# Antibody Fv variants against a P-II family nitrogen regulatory protein

The target was a nitrogen regulatory protein of the P-II family: MSIDRKYDLIVTIINHGDSDIVMEAAKGAGATGGTVLTARGLGSKEAEKFFGISIQPEKEVVLIVVKKDIKKDIMHAVCNAAGLNTKASGISFSLPIDDVIGIASIEKF

The starting Fv, with heavy (H:) and light (L:) chains each numbered sequentially: VH: QVQLVQSGAEVKKPGSSVKVSCKASGGTINYWAVNWVRQAPGQGLEWMGGIILKSGTTNYAQKFQGRVTITADKSTSTAYMELSSLRSEDTAVYYCARNFYAGYLKSSNFDVWGQGTTVTVSS VL: QSVLTQPPSASGTPGQRVTISCSGSSSNIGSNGVNWYQQLPGTAPKLLIYDNSYRKHGVPDRFSGSKSGTSASLAISGLQSEDEADYYCAAWDSSLNAAVFGGGIKLTVL

Computed backbone of the complex, before any changes:
């Protein structure tokens, strides 16, 4: 088994409207770009019981393919830009990518 | 990668003012704080103040309060530092530097630095 | 006088480990992250370590940072001739509402 894992995927789940500063922070730390998905958050059923209302806030999911050697800097920059290290913030995590096709456009920047 | 490019060297007389520019190239710095740090010949680093370009929010070191004015033009991703009432002890290299963390004014982790601008104050 | 205290100089020989200290107070190092800069002659400072212990991308893993109470340390293992430079610690000081630097330490590689 020989897996050349040069890239990781950073996944950041945030409130609607925050993707611009997250993407700019990632680019400022060395990312070349990313993809933003619109999403709907499913809140805790416990919170819905207490308030008597259903709140399904819009979320955004920012997907960033990065080289492993710069991933930590990018995650720190993203975490701080979106306030993810504060209470009740969103979440950011990374996954290893086994294989990548089409990476040439990412590396041009 | 974002680079910070500063205006050229200045020779000034005591009592005058100097205004140094710091322009981002290869990207924007509008979400970041830009800080001004100076270094007199043979001396250490001294923070003067900073600005978040997008909001215009400023913070100044107490030593320079009243003499330093830091401004920004977010349409050109450029920050400016003006130091007035110059004295010979203001002779230094003046650097602009970006906070690593976007949106934060109150930090000291500057990851991108300009090349420096030498200001010489002599009569 | 610098708010953060560093010894004025340090030396080592190639291959050795050198530890560079930085001393502050509860209003700066005690409550805020410590950052470390390398400055080669005639150049702008370069961020090596941020928030106590994180290496900036491109910084060799022989550089490491740590903090205990109101003091911080930068360790350089496997010392090399290109490590000869001035080193500054920095932190935010909440009482002064300012970024503060150490006085700098000149590291000589013998």
């Amino acid at each position: 088994m020989s897996i050349d894992r040069k890239y990781d995927l950073i996944v950041t789940i945030i409130n609607h409207g925050d993707s611009d500063i997250v993407m700019e922070a990632a680019k400022g730390a060395g990312a070349t770009g990313g993809t933003v998905l619109t999403a709907r958050g499913l809140g805790s059923k416990e919170a819905e019981k207490f308030f008597g209302i259903s709140i399904q806030p819009e979320k955004e999911v920012v997907l960033i393919v990065v080289k492993k050697d710069i991933k930590k800097d990018i995650m720190h920059a993203v975490c701080n830009a979106a306030g993810l290290n504060t209470k009740a913030s969103g979440i950011s995590f990374s996954l290893p990518i086994d294989d990548v096709i089409g990476i040439a456009s990412i590396e041009k920047f | 990668q974002v680079q910070l490019v500063q205006s050229g060297a200045e020779v000034k007389k005591p009592g005058s003012s100097v205004k140094v520019s710091c322009k981002a190239s290869g990207g924007t710095i509008n979400y970041w704080a830009v800080n001004w740090v100076r270094q007199a010949p043979g001396q250490g680093l001294e923070w003067m103040g900073g600005i978040i370009l997008k909001s215009g929010t400023t913070n100044y070191a107490q030593k320079f309060q009243g003499r330093v004015t830091i401004t920004a033009d977010k349409s050109t991703s450029t920050a400016y530092m003006e130091l007035s009432s110059l004295r010979s002890e203001d002779t230094a290299v003046y650097y602009c530097a970006r906070n690593f963390y976007a949106g934060y004014l109150k930090s000291s982790n500057f990851d991108v630095w300009g090349q420096g601008t030498t200001v010489t104050v002599s009569s | 006088q610098s708010v953060l205290t560093q010894p004025p100089s340090a030396s080592g020989t190639p291959g050795q480990r050198v530890t560079i200290s930085c001393s502050g107070s509860s209003s700066n190092i005690g409550s805020n992250g410590v950052n470390w800069y390398q400055q080669l002659p005639g150049t702008a400072p370069k961020l090596l370590i941020y928030d106590n212990s994180y290496r900036k991308h491109g910084v060799p893993d022989r550089f490491s940072g740590s903090k205990s109470g109101t003091s911080a340390s930068l360790a350089i293992s496997g010392l090399q001739s290109e490590d000869e430079a001035d080193y500054y610690c920095a932190a935010w000081d909440s009482s002064l509402n300012a970024a503060v630097f150490g006085g700098g330490i000149k590291l000589t590689v013998l």

All structures and effects on binding were computed, not measured.

## 1. L:Arg55Phe

L:Arg55Phe, in CDR-L2, was predicted to bind far more weakly than the starting design, which remained the reference. The arginine had only grazed target Asp73, yet the phenylalanine variant could not be placed reliably on the target. So faint a contact did not explain the loss, though the arginine may have supported the loop or supplied useful positive charge.

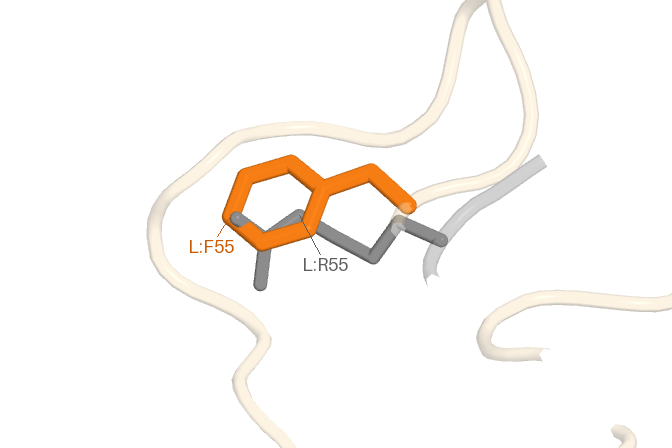
L:Arg55Phe, with the old side chain gray and the new one orange; target residues, blue in other close-ups, were too distant to draw. In every panel, a dashed line is a polar contact in that particular model; only those that persist from model to model count as bonds in the text.

## 2. H:Ala102Pro

H:Ala102Pro, in CDR-H3, ranked about level with the reference and was not kept. Alanine had rested against target Ala25, while proline also reached Ile21 and Ala81. This nonpolar patch apparently had room for the ring, but the extra contacts brought no predicted benefit.

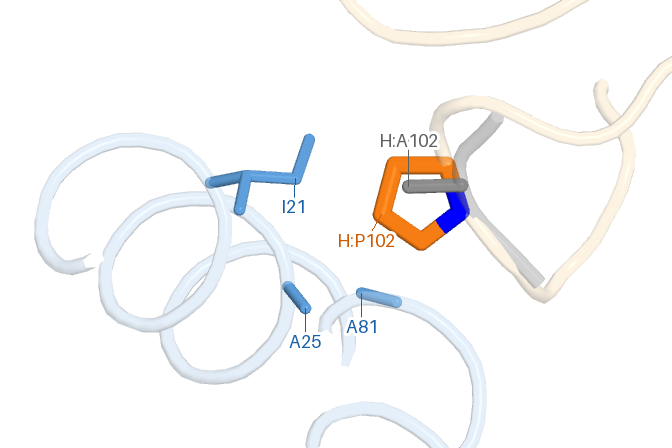
H:Ala102Pro beside target Ile21, Ala25 and Ala81.

## 3. H:Arg98Leu

The CDR-H3 substitution H:Arg98Leu produced a large predicted loss and was dropped. Arginine had lain against target Gly28 and hydrogen-bonded to its backbone; with leucine, no dependable binding mode emerged. Glycine leaves its backbone relatively accessible, and the shorter, nonpolar leucine side chain could not donate a hydrogen bond to it, which probably contributed.

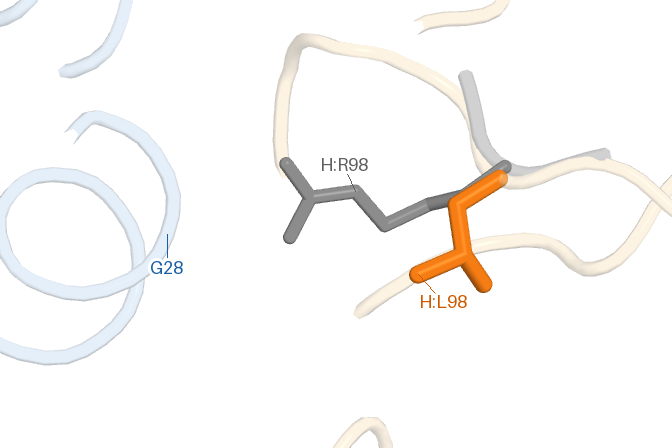
H:Arg98Leu beside target Gly28.

## 4. H:Trp32Phe

With H:Trp32Phe in CDR-H1, the design ranked higher and became the reference. Tryptophan had covered target Glu24, Ala25 and Gly28, whereas phenylalanine kept only Glu24. New packing appeared elsewhere: H:Tyr31 with target Asp20, H:Ala102 with target Ile21, and L:Tyr50 with target Asp73. The smaller ring may have let the surrounding loops settle closer to the helices while still offering a nonpolar face.

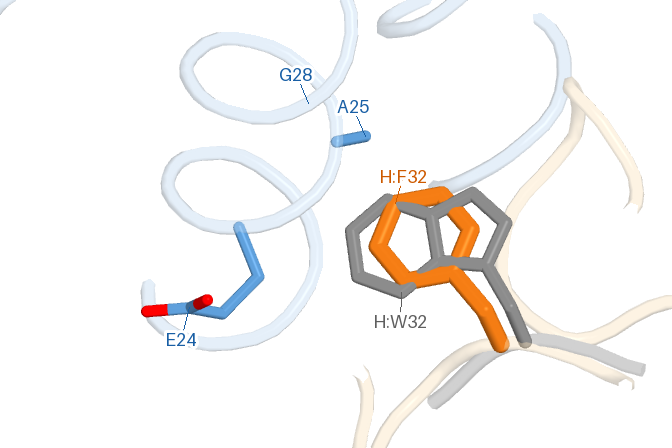
H:Trp32Phe with target Glu24, Ala25 and Gly28.

## 5. L:Tyr50Arg

The framework substitution L:Tyr50Arg was expected to reduce affinity sharply, so the reference stood. Tyrosine had hydrogen-bonded to target Asp73 and packed against both Asp73 and His76. Although arginine can pair with aspartate, this variant gave no convincing complex. The site seemed to depend on the flat ring and its well-placed hydroxyl, which an opposite charge could not replace.

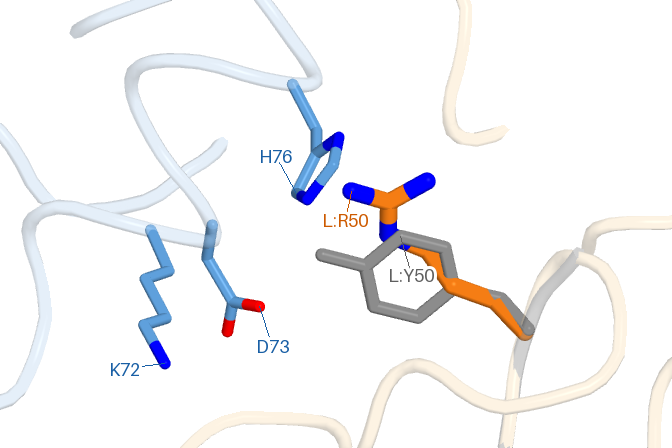
L:Tyr50Arg overlaid on the reference pose, with target Lys72, Asp73 and His76.

## 6. H:Phe32His

H:Phe32His ranked far below the reference and was set aside. Phenylalanine had leaned on target Glu24, but with histidine the placement of the Fv became uncertain. A ring alone was evidently insufficient; the more polar imidazole may have been a poor partner for the aliphatic stretch of the glutamate.

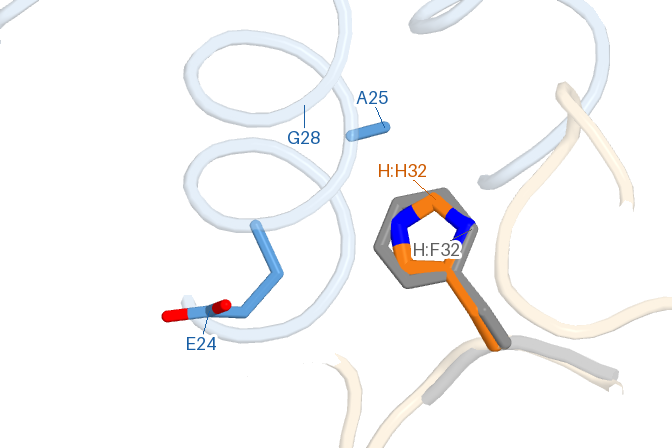
H:Phe32His near target Glu24, Ala25 and Gly28.

## 7. H:Phe32Ser

H:Phe32Ser was predicted to bind much more weakly, and phenylalanine stayed. The ring had packed against target Glu24, whereas the serine design had no trustworthy bound structure. Small and polar, serine probably lacked the nonpolar surface needed against this helix.

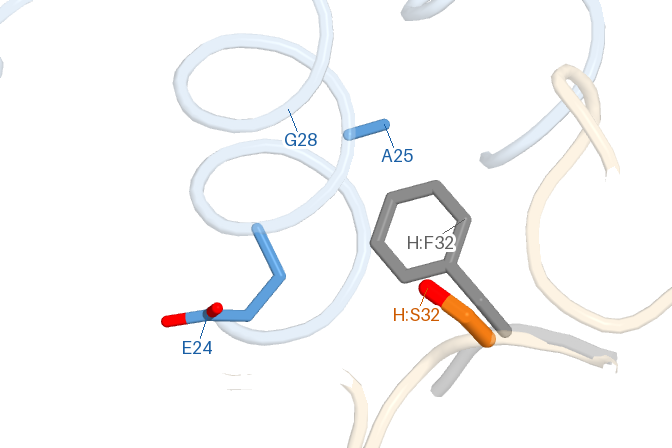
H:Phe32Ser superimposed on the reference pose, with target Glu24, Ala25 and Gly28.

## 8. H:Thr28Ala

H:Thr28Ala, in CDR-H1, gave a predicted gain and joined H:Trp32Phe in the reference. Threonine had scarcely reached target Glu24, while alanine sat against both Glu24 and Lys27. In CDR-H3, H:Ala102 gained a backbone-to-backbone hydrogen bond with target Ala82, and H:Tyr104 packed against that same residue. Removing the branched side chain may have allowed a closer approach that also shifted the neighboring loop.

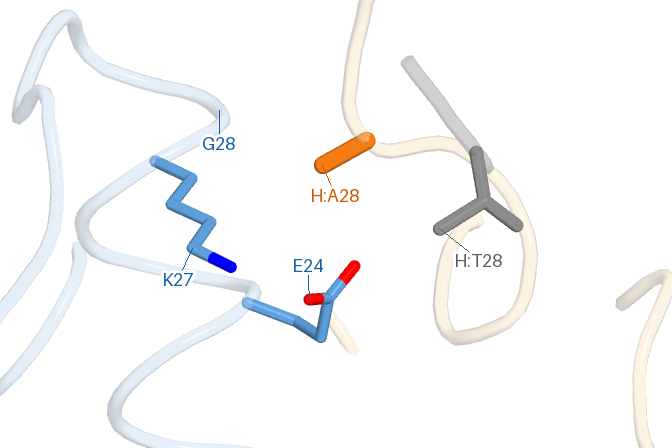
H:Thr28Ala with target Glu24, Lys27 and Gly28.

## 9. H:Phe100Thr

A large predicted loss followed H:Phe100Thr in CDR-H3, leaving the reference unchanged. Phenylalanine had spanned target Ala29, Asp73 and Ala77, bridging two helical segments. The threonine design could not be positioned with confidence, plausibly because its short side chain could not fill the space over those small alanines.

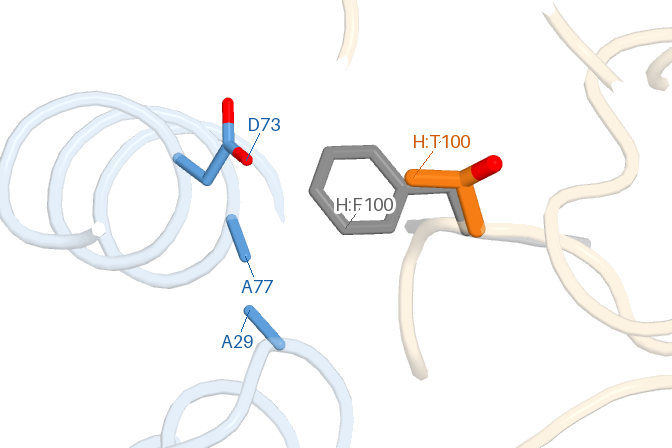
H:Phe100Thr among target Ala29, Asp73 and Ala77.

## 10. H:Ala102Gly

The H:Ala102Gly design ranked far lower and was discarded. Alanine had touched target Ile21 and Ala25 and made the backbone hydrogen bond to Ala82; glycine left the binding mode unresolved. Since proline had been tolerated here, the likely causes were lost nonpolar packing, a more flexible loop, or both.

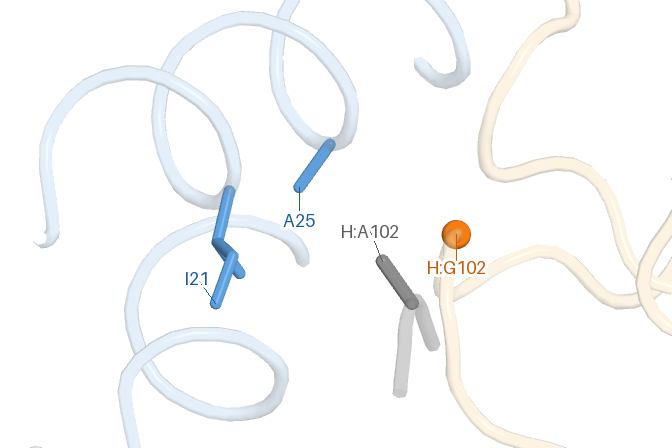
H:Ala102Gly beside target Ile21 and Ala25.

## 11. H:Phe100Lys

H:Phe100Lys was expected to reduce affinity greatly and was not carried forward. The ring had contacted target Ala29, Asp73 and Ala77, and no reliable complex was found with lysine. Any attraction to Asp73 apparently failed to compensate. Together with the threonine result, this suggested a need for broad hydrophobic coverage.

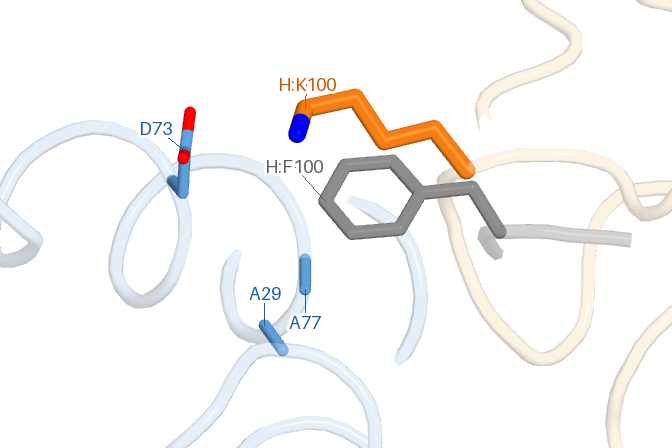
H:Phe100Lys with target Ala29, Asp73 and Ala77.

## 12. L:His57Ser

L:His57Ser, in CDR-L2, left predicted binding essentially unchanged, and the reference kept histidine. Serine preserved the hydrogen bond to the backbone of target Asp69, the packing with Ile70 and the bond from its own backbone to Asp73, but no longer packed against Asp69. Elsewhere, L:Lys56 gained packing with target Asp73, while H:Ala102 and H:Tyr104 lost their contacts with target Ala82. With the local hydrogen bonds intact, the imidazole seemed dispensable.

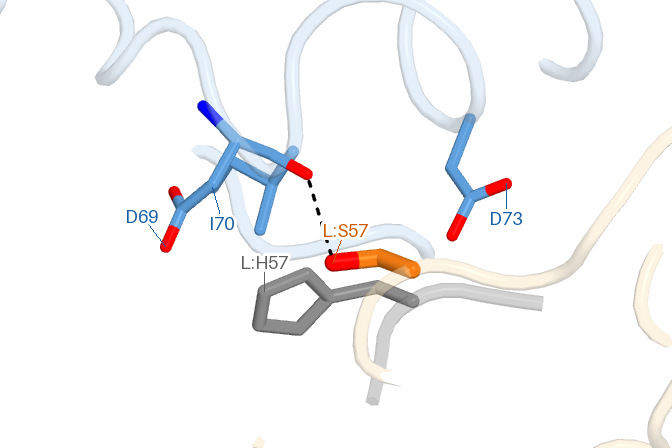
L:His57Ser near target Asp69, Ile70 and Asp73.

## 13. H:Tyr104Asn

H:Tyr104Asn, in CDR-H3, was predicted to bind more tightly and became the reference. Tyrosine had packed against target Ala82 and Gly83 and hydrogen-bonded to the Gly83 backbone, whereas asparagine merely brushed Asn80. H:Ala102 lost its backbone bond to target Ala82, and L:Tyr50 gained a hydrogen bond to target His76. Shedding the bulky ring may have improved the seating of the light chain, but the contacts did not fully explain the gain.

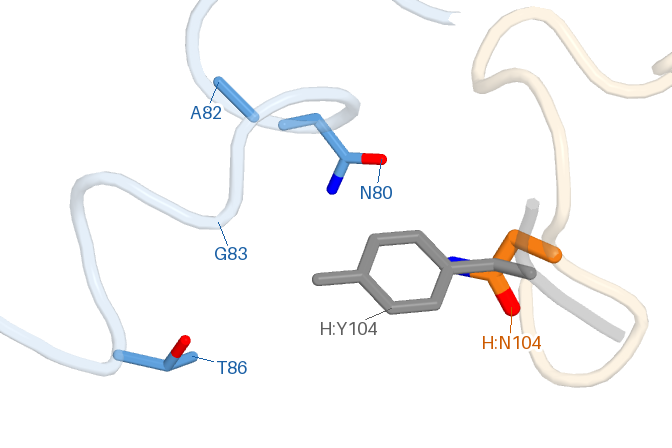
H:Tyr104Asn with target Asn80, Ala82, Gly83 and Thr86.

## 14. H:Phe32Val

H:Phe32Val ranked lower and was not adopted. In this reference, phenylalanine lay against target Glu24 and Gly28, while valine hardly reached Glu24. The backbones of H:Asn30 and H:Tyr31 gained hydrogen bonds to target Glu24, and H:Tyr31 met target Asp20, without offsetting the loss. Valine's nonpolar character may explain why the setback was milder than those with histidine and serine, although they were compared with an earlier reference.

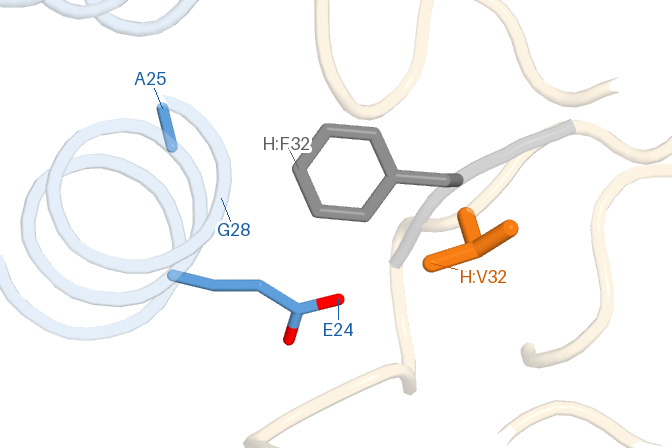
H:Phe32Val beside target Glu24, Ala25 and Gly28.

## 15. L:Tyr54Ser

The CDR-L2 substitution L:Tyr54Ser ranked about the same as the reference, which retained tyrosine. Packing of the ring against target His76 gave way to a hydrogen bond from serine, while L:Tyr50 lost its own bond to that histidine. These exchanges appeared roughly to cancel.

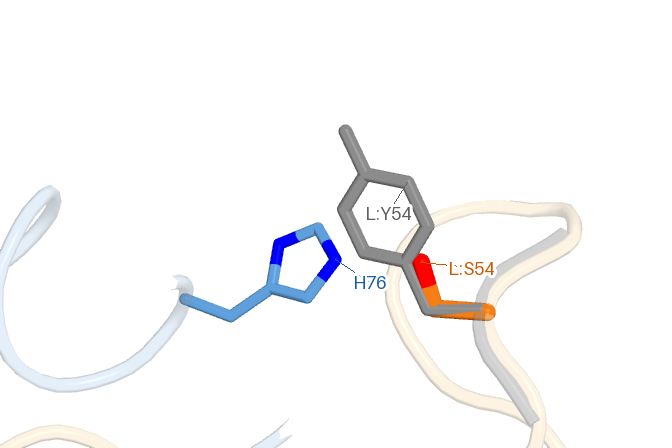
L:Tyr54Ser beside target His76.

## The resulting design and the target's preferences

The best design overall was design 13, combining H:Thr28Ala, H:Trp32Phe and H:Tyr104Asn. It ranked far above the start, although its interface was predicted with only moderate confidence.

Its sequence: VH: QVQLVQSGAEVKKPGSSVKVSCKASGGAINYFAVNWVRQAPGQGLEWMGGIILKSGTTNYAQKFQGRVTITADKSTSTAYMELSSLRSEDTAVYYCARNFYAGNLKSSNFDVWGQGTTVTVSS VL: QSVLTQPPSASGTPGQRVTISCSGSSSNIGSNGVNWYQQLPGTAPKLLIYDNSYRKHGVPDRFSGSKSGTSASLAISGLQSEDEADYYCAAWDSSLNAAVFGGGIKLTVL

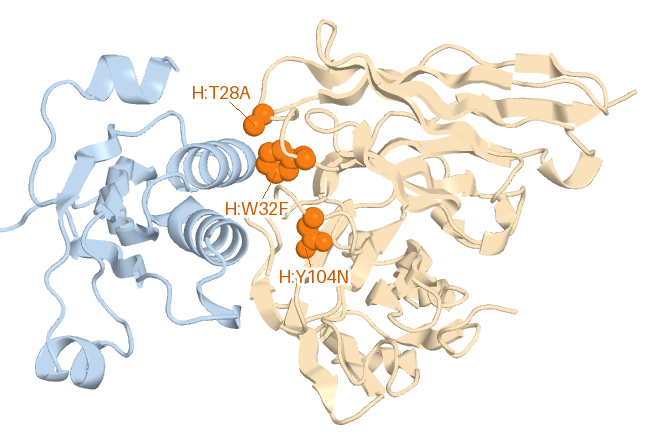
The final complex, with the target pale blue, the binder pale orange and side chains differing from the start shown as orange spheres.

The predictions favored a binder spanning two helical stretches of the target, Ile21 to Ala29 and Asp69 to Asn80. The interface appeared to rest on a medium-sized nonpolar ring at H:Phe32, a long hydrogen-bond donor at H:Arg98, a bridging hydrophobic ring at H:Phe100 and a hydroxyl-bearing ring at L:Tyr50. Alanine or proline suited H:102, and L:Arg55 was preferred over phenylalanine despite little direct contact. Packing by H:Tyr31 and H:Tyr101 and the salt bridge from L:Lys56 to target Asp73 also featured, but those positions were not varied.

At the margins, the predictions favored smaller residues, alanine at H:28 and asparagine at H:104, and tolerated serine at L:54 or L:57. They disfavored polar or undersized side chains at H:32 and H:100, leucine at H:98, glycine at H:102, and trading the rings at H:100 or L:50 for positive charge, even beside target Asp73.